# Fitting a minibinder to a Hymenobacter sensor histidine kinase

The site on this Hymenobacter sensor histidine kinase posed a problem of mixed chemistry. The target's Val40, Tyr104, Val107 and Leu108 offered a largely nonpolar surface, flanked by polar Gln43 and Thr100 and positively charged Arg47, Arg103 and Arg109. A binder had to cover the greasy part while leaving the polar groups with partners or access to water.

Target sequence: MLADFGLQVALDTICQQLASPALRWHCHVELAEGPAVPAVLQQAVYRLVQGLAHNVALHAQATEATVEVDALPEGLVVRIEDNGCGFDPATVRQGLGLMTLHRYAAVLRGVVRMESAPGLGTQILVRWPWP

Starting binder, 76 residues: SDRIFNLLAAAFRSPKITPKAYDIASKMLIFIMDNDPELNPGGPDNYEEAPEFRALYEELKKEVKKTGALSDEELQ

Predicted complex (target, then binder):
């Protein structure tokens, strides 16, 4: 998917495959404002979005979710958010693939921010510097 | 394994990373993400044993050793 059609199409396909009458996805990809995205970062974004979107679809009980990917002069930014049930980060295990998320983001010098609270949905923001 | 990720982190986070080391590390990480069962269900349990992956791993160890970012013990 990614190698054949590029990052835009790959992310749109993830959102389309996970959409249902109960859950609407909004995917926004803007890659023209910054440097070309290196292949390793494209792969990292693809796998990150795939895993997190899967978690939203299976666990969030959301009706709306958004994926935003922006290539900016200062770096690559990914934001995923949903209006679902949320969780308390202080008490939840990271069994939702969050350990894997942090591992792959960190290897590429990415910074992860996650905001979630019961009843308030979830937002995950990842930012990578350009090489 | 932890050793592989420590090597990748040493390469990517090094302020002295070369284009060669970056390319090797990138290929390794892409291979892991495509084959790791946690990220790609159905992936092989022994993907780290693939000859092409082992070749990249040994090559990256040589490149990282040149920088001094990891000790001989950390590289094995």

The binder met the site with its first two helices and the loop after the second. All structures and binding effects here were computed, not measured. Each variant carried one binder mutation and was compared with the parent, the best design up to that point.

## 1. Glu52Lys

Glu52Lys left predicted affinity essentially unchanged. This position in the binder's third helix made no lasting contact with the target with either charge. The starting design remained the parent.

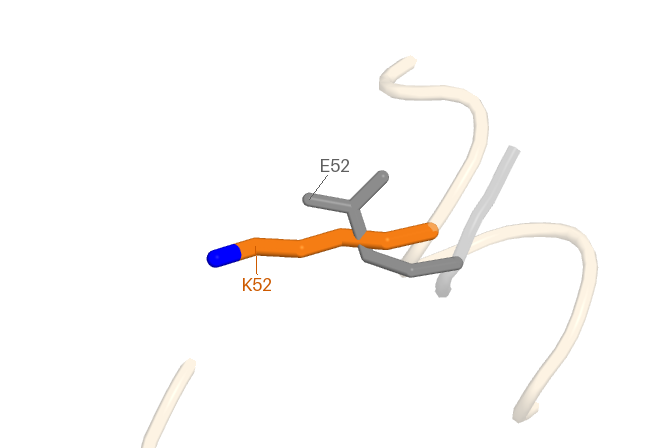
Glu52Lys, with the old side chain in gray and the new in orange; target residues, blue in the close-ups, are too distant to appear here. Here and below, any dashes link polar atoms that lie close in one sampled model; some don't hold up in repeat predictions, and the text doesn't count them.

## 2. Phe12Ala

Predicted affinity fell with Phe12Ala. From the first helix, the phenyl ring had rested against the target's Val107 and Leu108. Alanine kept Val107 and made a backbone hydrogen bond with the target's Arg109, but lost Leu108. The binder shifted: its Leu8, Tyr22 and Leu29 found new nonpolar contacts, while its Arg13 lost its hold and Leu29 left the target's Val40. The rearrangement apparently could not replace the ring, and Phe12 stayed.

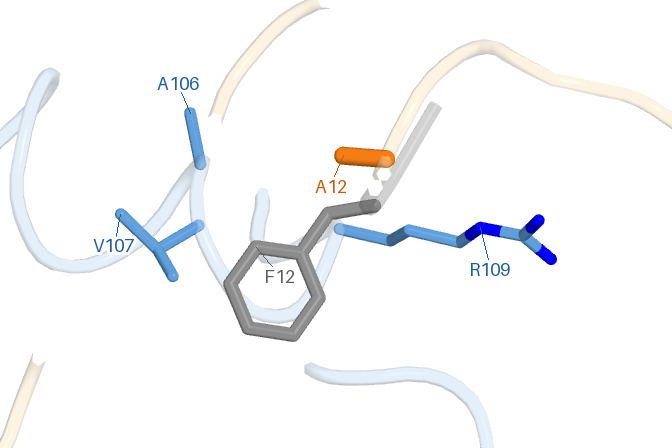
Phe12Ala beside target Ala106, Val107 and Arg109, with the old binder overlaid on the new pose.

## 3. Leu29Ser

Leu29Ser lowered predicted affinity. Leucine in the second helix had nestled among the target's Val40, Tyr104 and Leu108, whereas serine only grazed the first two. A short polar side chain probably left this greasy surface poorly covered, so leucine was retained.

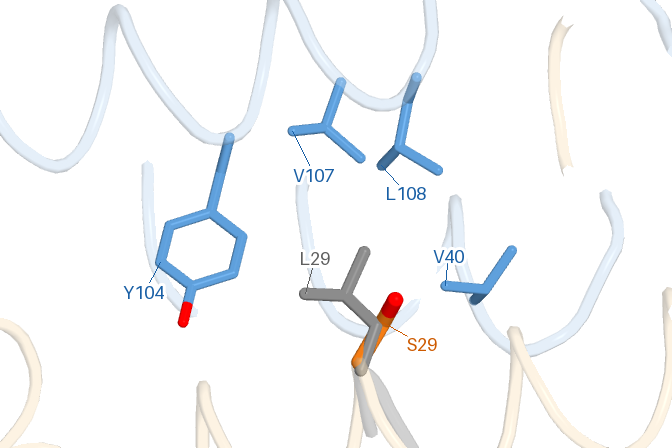
Leu29Ser with target Val40, Tyr104, Val107 and Leu108.

## 4. Asp34Leu

With Asp34Leu, predicted affinity held steady. Aspartate, late in the second helix, had hydrogen-bonded to the target's Gln43 and formed a salt bridge with its Arg47. Leucine gave up both and simply leaned on Gln43. Polar interactions compete with water, so their net value can be small enough for modest packing to replace them. The parent stood.

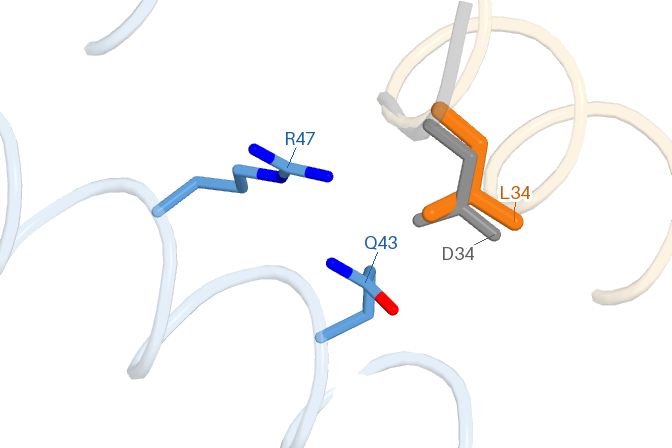
Asp34Leu with target Gln43 and Arg47.

## 5. Ser26Trp

Ser26Trp sent predicted affinity sharply down. Serine in the second helix had sat against the target's Val40. With tryptophan, no reliable binding arrangement emerged, so its contacts could not be read. The large indole ring probably had too little room, and it was not kept.

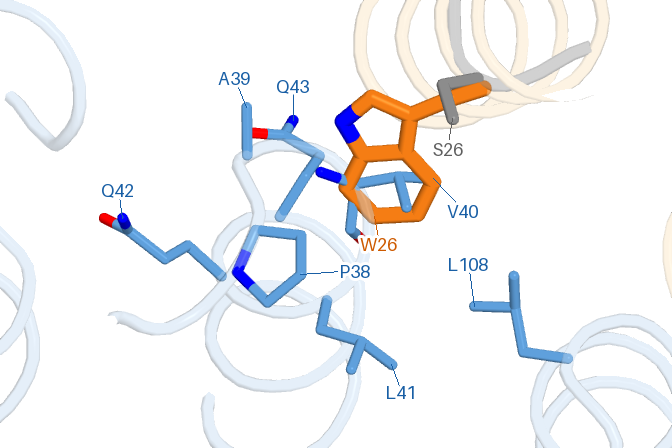
Ser26Trp overlaid on the parent's pose, near target residues including Ala39, Val40, Gln43 and Leu108.

## 6. Leu8Glu

Leu8Glu made no appreciable difference to predicted affinity. Both side chains only brushed the target's Val107 from the first helix, which suggested a position exposed enough to tolerate a charge. The parent was unchanged.

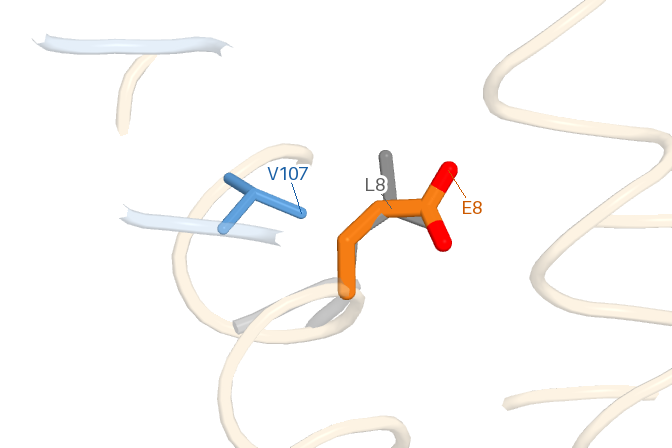
Leu8Glu with target Val107.

## 7. Ser26Ile

Predicted affinity fell steeply with Ser26Ile. Isoleucine still touched the target's Val40, but the binder's Leu29 lost the target's Val40 and Tyr104, and the binder's Tyr22 lost the target's Pro131. In the first helix, Leu8 gained contact with the target's Val107, while Arg13 came close to the like charge of the target's Arg109.

As with tryptophan, bulk seemed to be the problem: even a chemically suitable side chain can prop its neighbors away from their partners. Ser26 stayed.

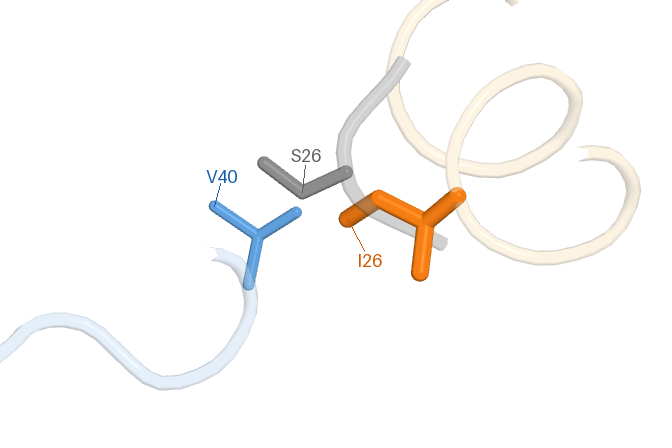
Ser26Ile with target Val40.

## 8. Asn35Ser

Asn35Ser raised predicted affinity and became the parent. Neither residue, at the end of the second helix, had a steady contact with the target, but other binder residues adjusted. Leu29 added the target's Val107, Asp36 settled against the target's Tyr104, and Glu38 hydrogen-bonded to the backbone of the target's Gly97, while Leu39 left the target's Thr100. Serine may have acted indirectly, by changing how the helix led into the loop.

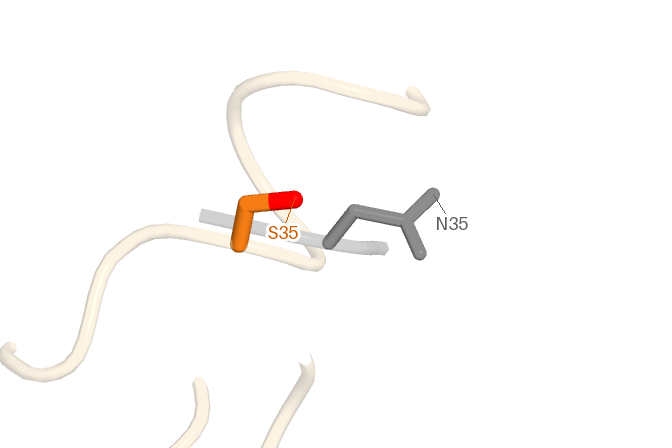
Asn35Ser, with no target residue near enough to draw.

## 9. Pro37Ala

On the new parent, Pro37Ala reduced predicted affinity. Neither side chain at this loop position engaged the target consistently, yet the binder's neighboring Asp36 lost its packing against the target's Tyr104. Proline restricts backbone rotation and plausibly held the loop in a useful shape. It was retained.

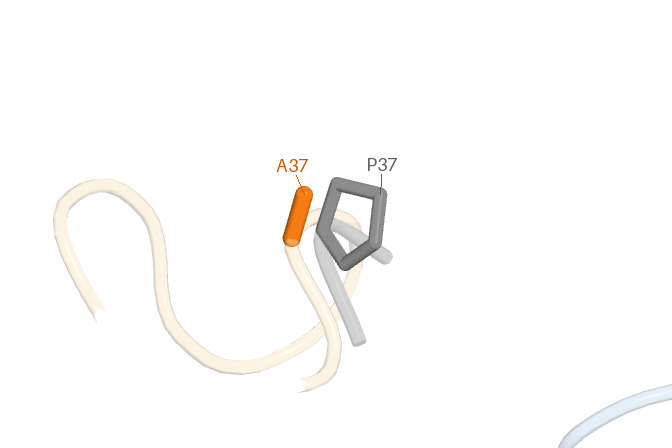
Pro37Ala, with no target residue within drawing range.

## 10. Asp36Glu

Predicted affinity dropped with Asp36Glu. In the loop, aspartate had both hydrogen-bonded to and packed against the target's Tyr104. Glutamate kept both interactions and also reached the target's Thr100, so the contacts did not explain the decline. A longer, more flexible side chain may have cost more to hold in place. Asp36 stayed.

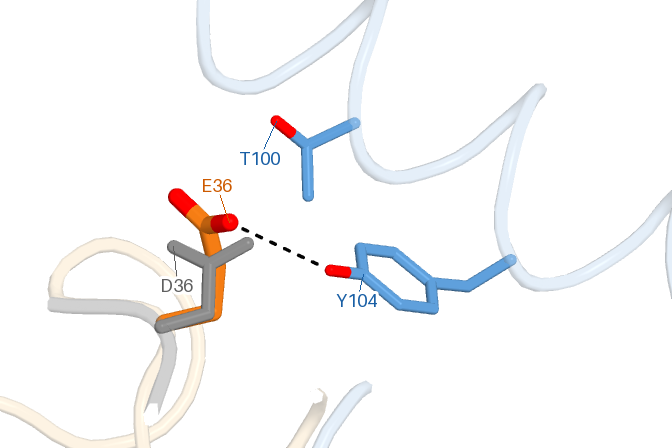
Asp36Glu with target Thr100 and Tyr104.

## 11. Asp34Asn

For Asp34Asn, predicted affinity fell, and the parent was kept. Asparagine preserved the hydrogen bond to the target's Gln43 and replaced the salt bridge to its Arg47 with a hydrogen bond. Elsewhere, the binder's Asp2 lost its salt bridge to the target's Arg103 and the binder's Glu38 lost the target's Gly97, although the binder's Leu39 regained the target's Thr100. Since uncharged leucine had been tolerated here in the starting design, these wider losses may have mattered more than the missing charge.

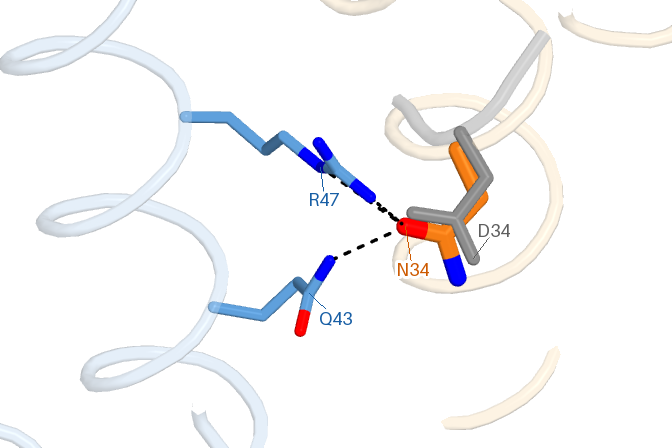
Asp34Asn with target Gln43 and Arg47.

## 12. Ala50Asp

Ala50Asp left predicted affinity about where it was. This loop position had no regular contact with the target before or after gaining a charge, and the mutation was not carried forward.

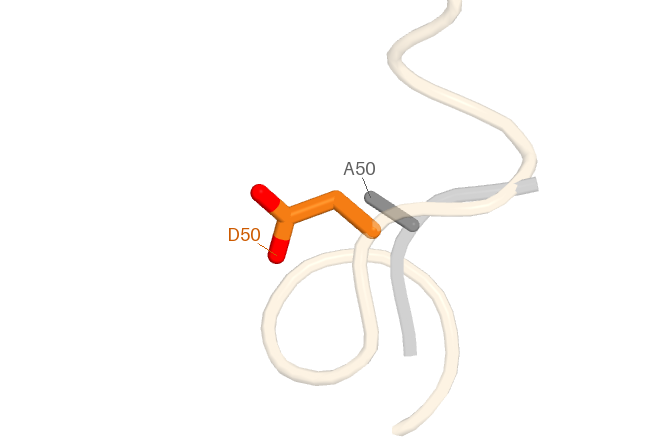
Ala50Asp, with no target residue close enough to show.

## 13. Arg13Trp

Arg13Trp brought a large fall in predicted affinity. From the first helix, arginine had hydrogen-bonded to the backbone of the target's Ala106 and lain against its Arg109. Tryptophan bonded to the target's Val107 backbone instead and spread across its Leu108, Arg109, Pro129 and Pro131, while the binder's Leu39 regained the target's Thr100. The broader contact did not account for the fall, though the rigid ring may have fitted awkwardly. The parent stood.

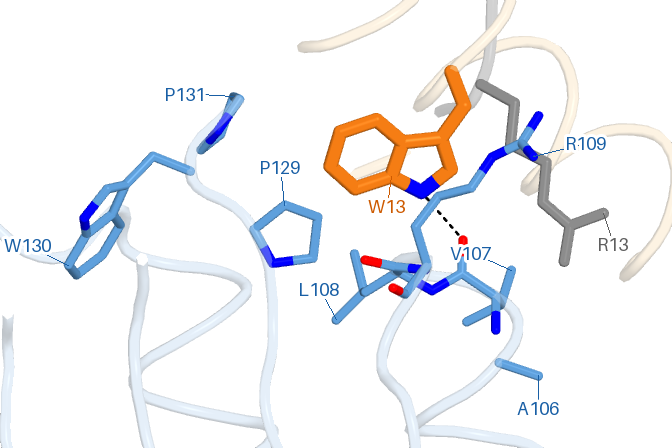
Arg13Trp with target Ala106 through Arg109 and Pro129 through Pro131.

## 14. Arg13Ala

Predicted affinity rose with Arg13Ala, which joined Asn35Ser in the parent. Alanine gave up the hydrogen bond to the target's Ala106 but still touched its Arg109, and the binder's Ala9 now met the target's Val107. Removing a positive charge beside Arg109 may have helped, but tryptophan had removed it too. Small size, perhaps letting the helix sit closer, better explained both results.

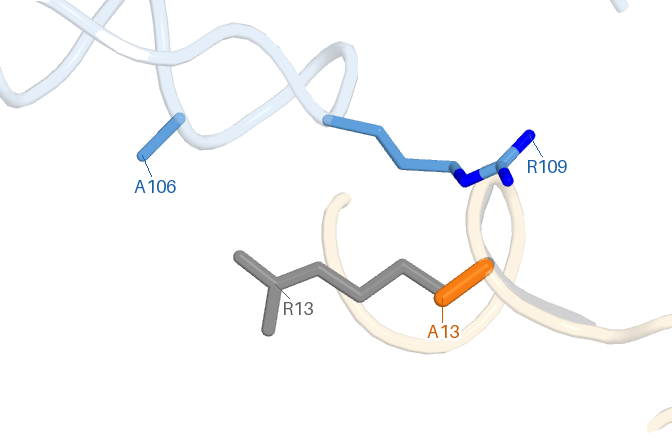
Arg13Ala with target Ala106 and Arg109.

## 15. Asp34Asn

Made on the parent that now carried Ala13, Asp34Asn left predicted affinity roughly level. Asparagine again hydrogen-bonded to the target's Gln43 and Arg47 at the expense of the salt bridge, but no losses appeared elsewhere. This fitted the idea that the earlier penalty had come from the wider interface, and showed that a mutation's effect could depend on its parent. Asp34 stayed.

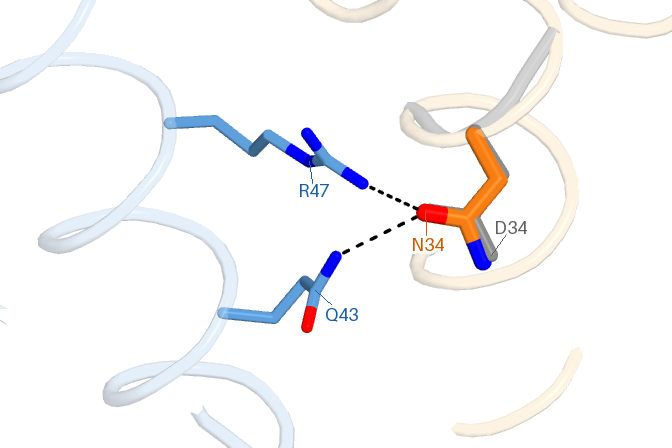
Asp34Asn in the Ala13 parent, with target Gln43 and Arg47.

## 16. Asp36Asn

Asp36Asn lowered predicted affinity and was set aside. Asparagine kept the hydrogen bond to the target's Tyr104 but no longer packed against it. Glutamate had preserved the charge and asparagine the approximate size, yet both fell short, suggesting that this loop position needed the two together.

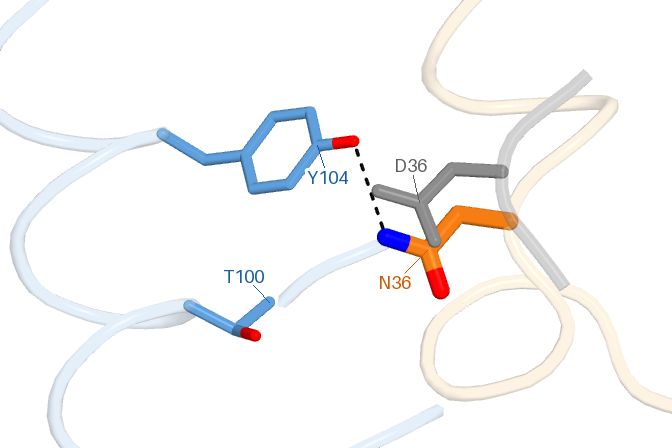
Asp36Asn with target Thr100 and Tyr104.

## 17. Lys20Glu

Predicted affinity scarcely moved with Lys20Glu. Although the position lay in the second helix, neither side chain made a persistent contact with the target. The parent kept its lysine.

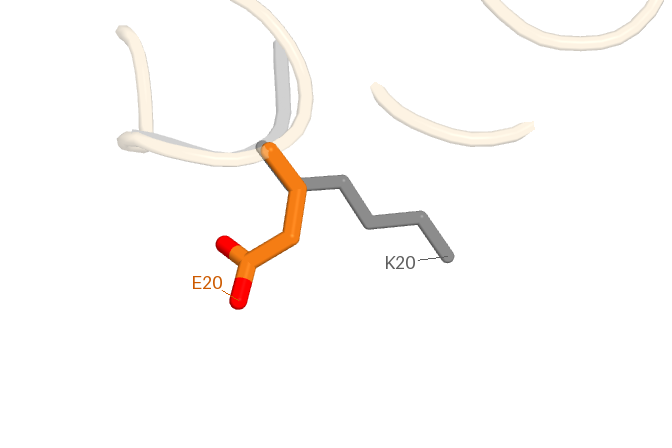
Lys20Glu, with no target residue near enough to appear.

## 18. Lys66Arg

Lys66Arg had no clear effect on predicted affinity and was not adopted. The swap preserved a positive charge in the third helix, where neither residue steadily touched the target.

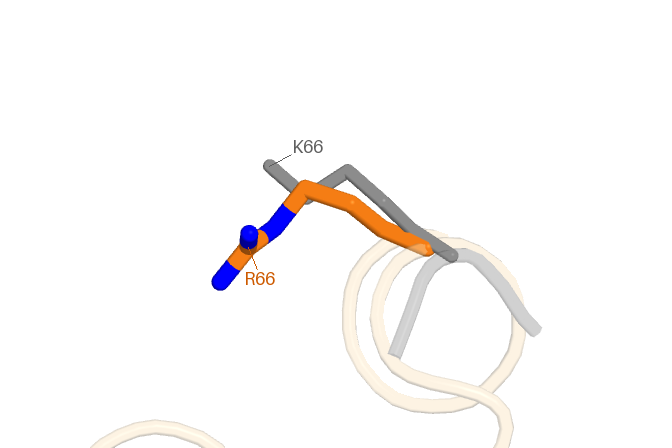
Lys66Arg, with no target residue in range.

## The final design

The best design was Arg13Ala + Asn35Ser, with a confidently modelled interface and a predicted affinity far above that of the starting binder.

Final sequence: SDRIFNLLAAAFASPKITPKAYDIASKMLIFIMDSDPELNPGGPDNYEEAPEFRALYEELKKEVKKTGALSDEELQ

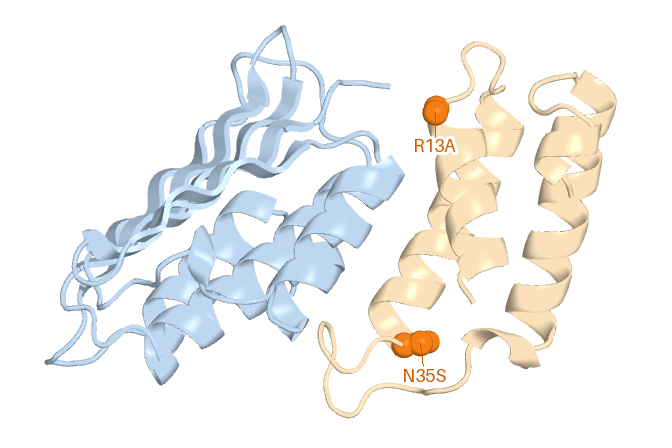
The final complex, with the target in pale blue, the binder in pale orange and the side chains that differ from the start as orange spheres.

## What this target wants from a binder

The predictions favored large hydrophobic side chains at binder positions 12 and 29, where phenylalanine and leucine covered the target's Val40, Tyr104, Val107 and Leu108 between them. The binder's Phe5, Tyr22, Ile30, Ile32 and Met33 extended this packing, but their individual worth went untested. Beside these, small residues were favored: serine at binder position 26, facing the target's Val40, and alanine at binder position 13, facing the target's Arg109.

Around the target's Tyr104, the predictions preferred the binder's Asp36, apparently positioned with help from Ser35 and Pro37. Binder position 34 was more forgiving, and its salt bridge to the target's Arg47 was dispensable in some parents. The final binder's Asp2, Glu38 and Asn40 also made polar contacts, with the target's Arg103, Thr100 and Arg47 respectively, but were never mutated. Substitutions at binder positions 8, 20, 50, 52 and 66 made little difference.

The changes to avoid, by these predictions, were shrinking the binder's Phe12 or Leu29, putting bulk at 13 or 26, and replacing Asp36 or Pro37. Extra contacts at a mutated residue were no guarantee of higher predicted affinity, and the changes among its neighbors often told more.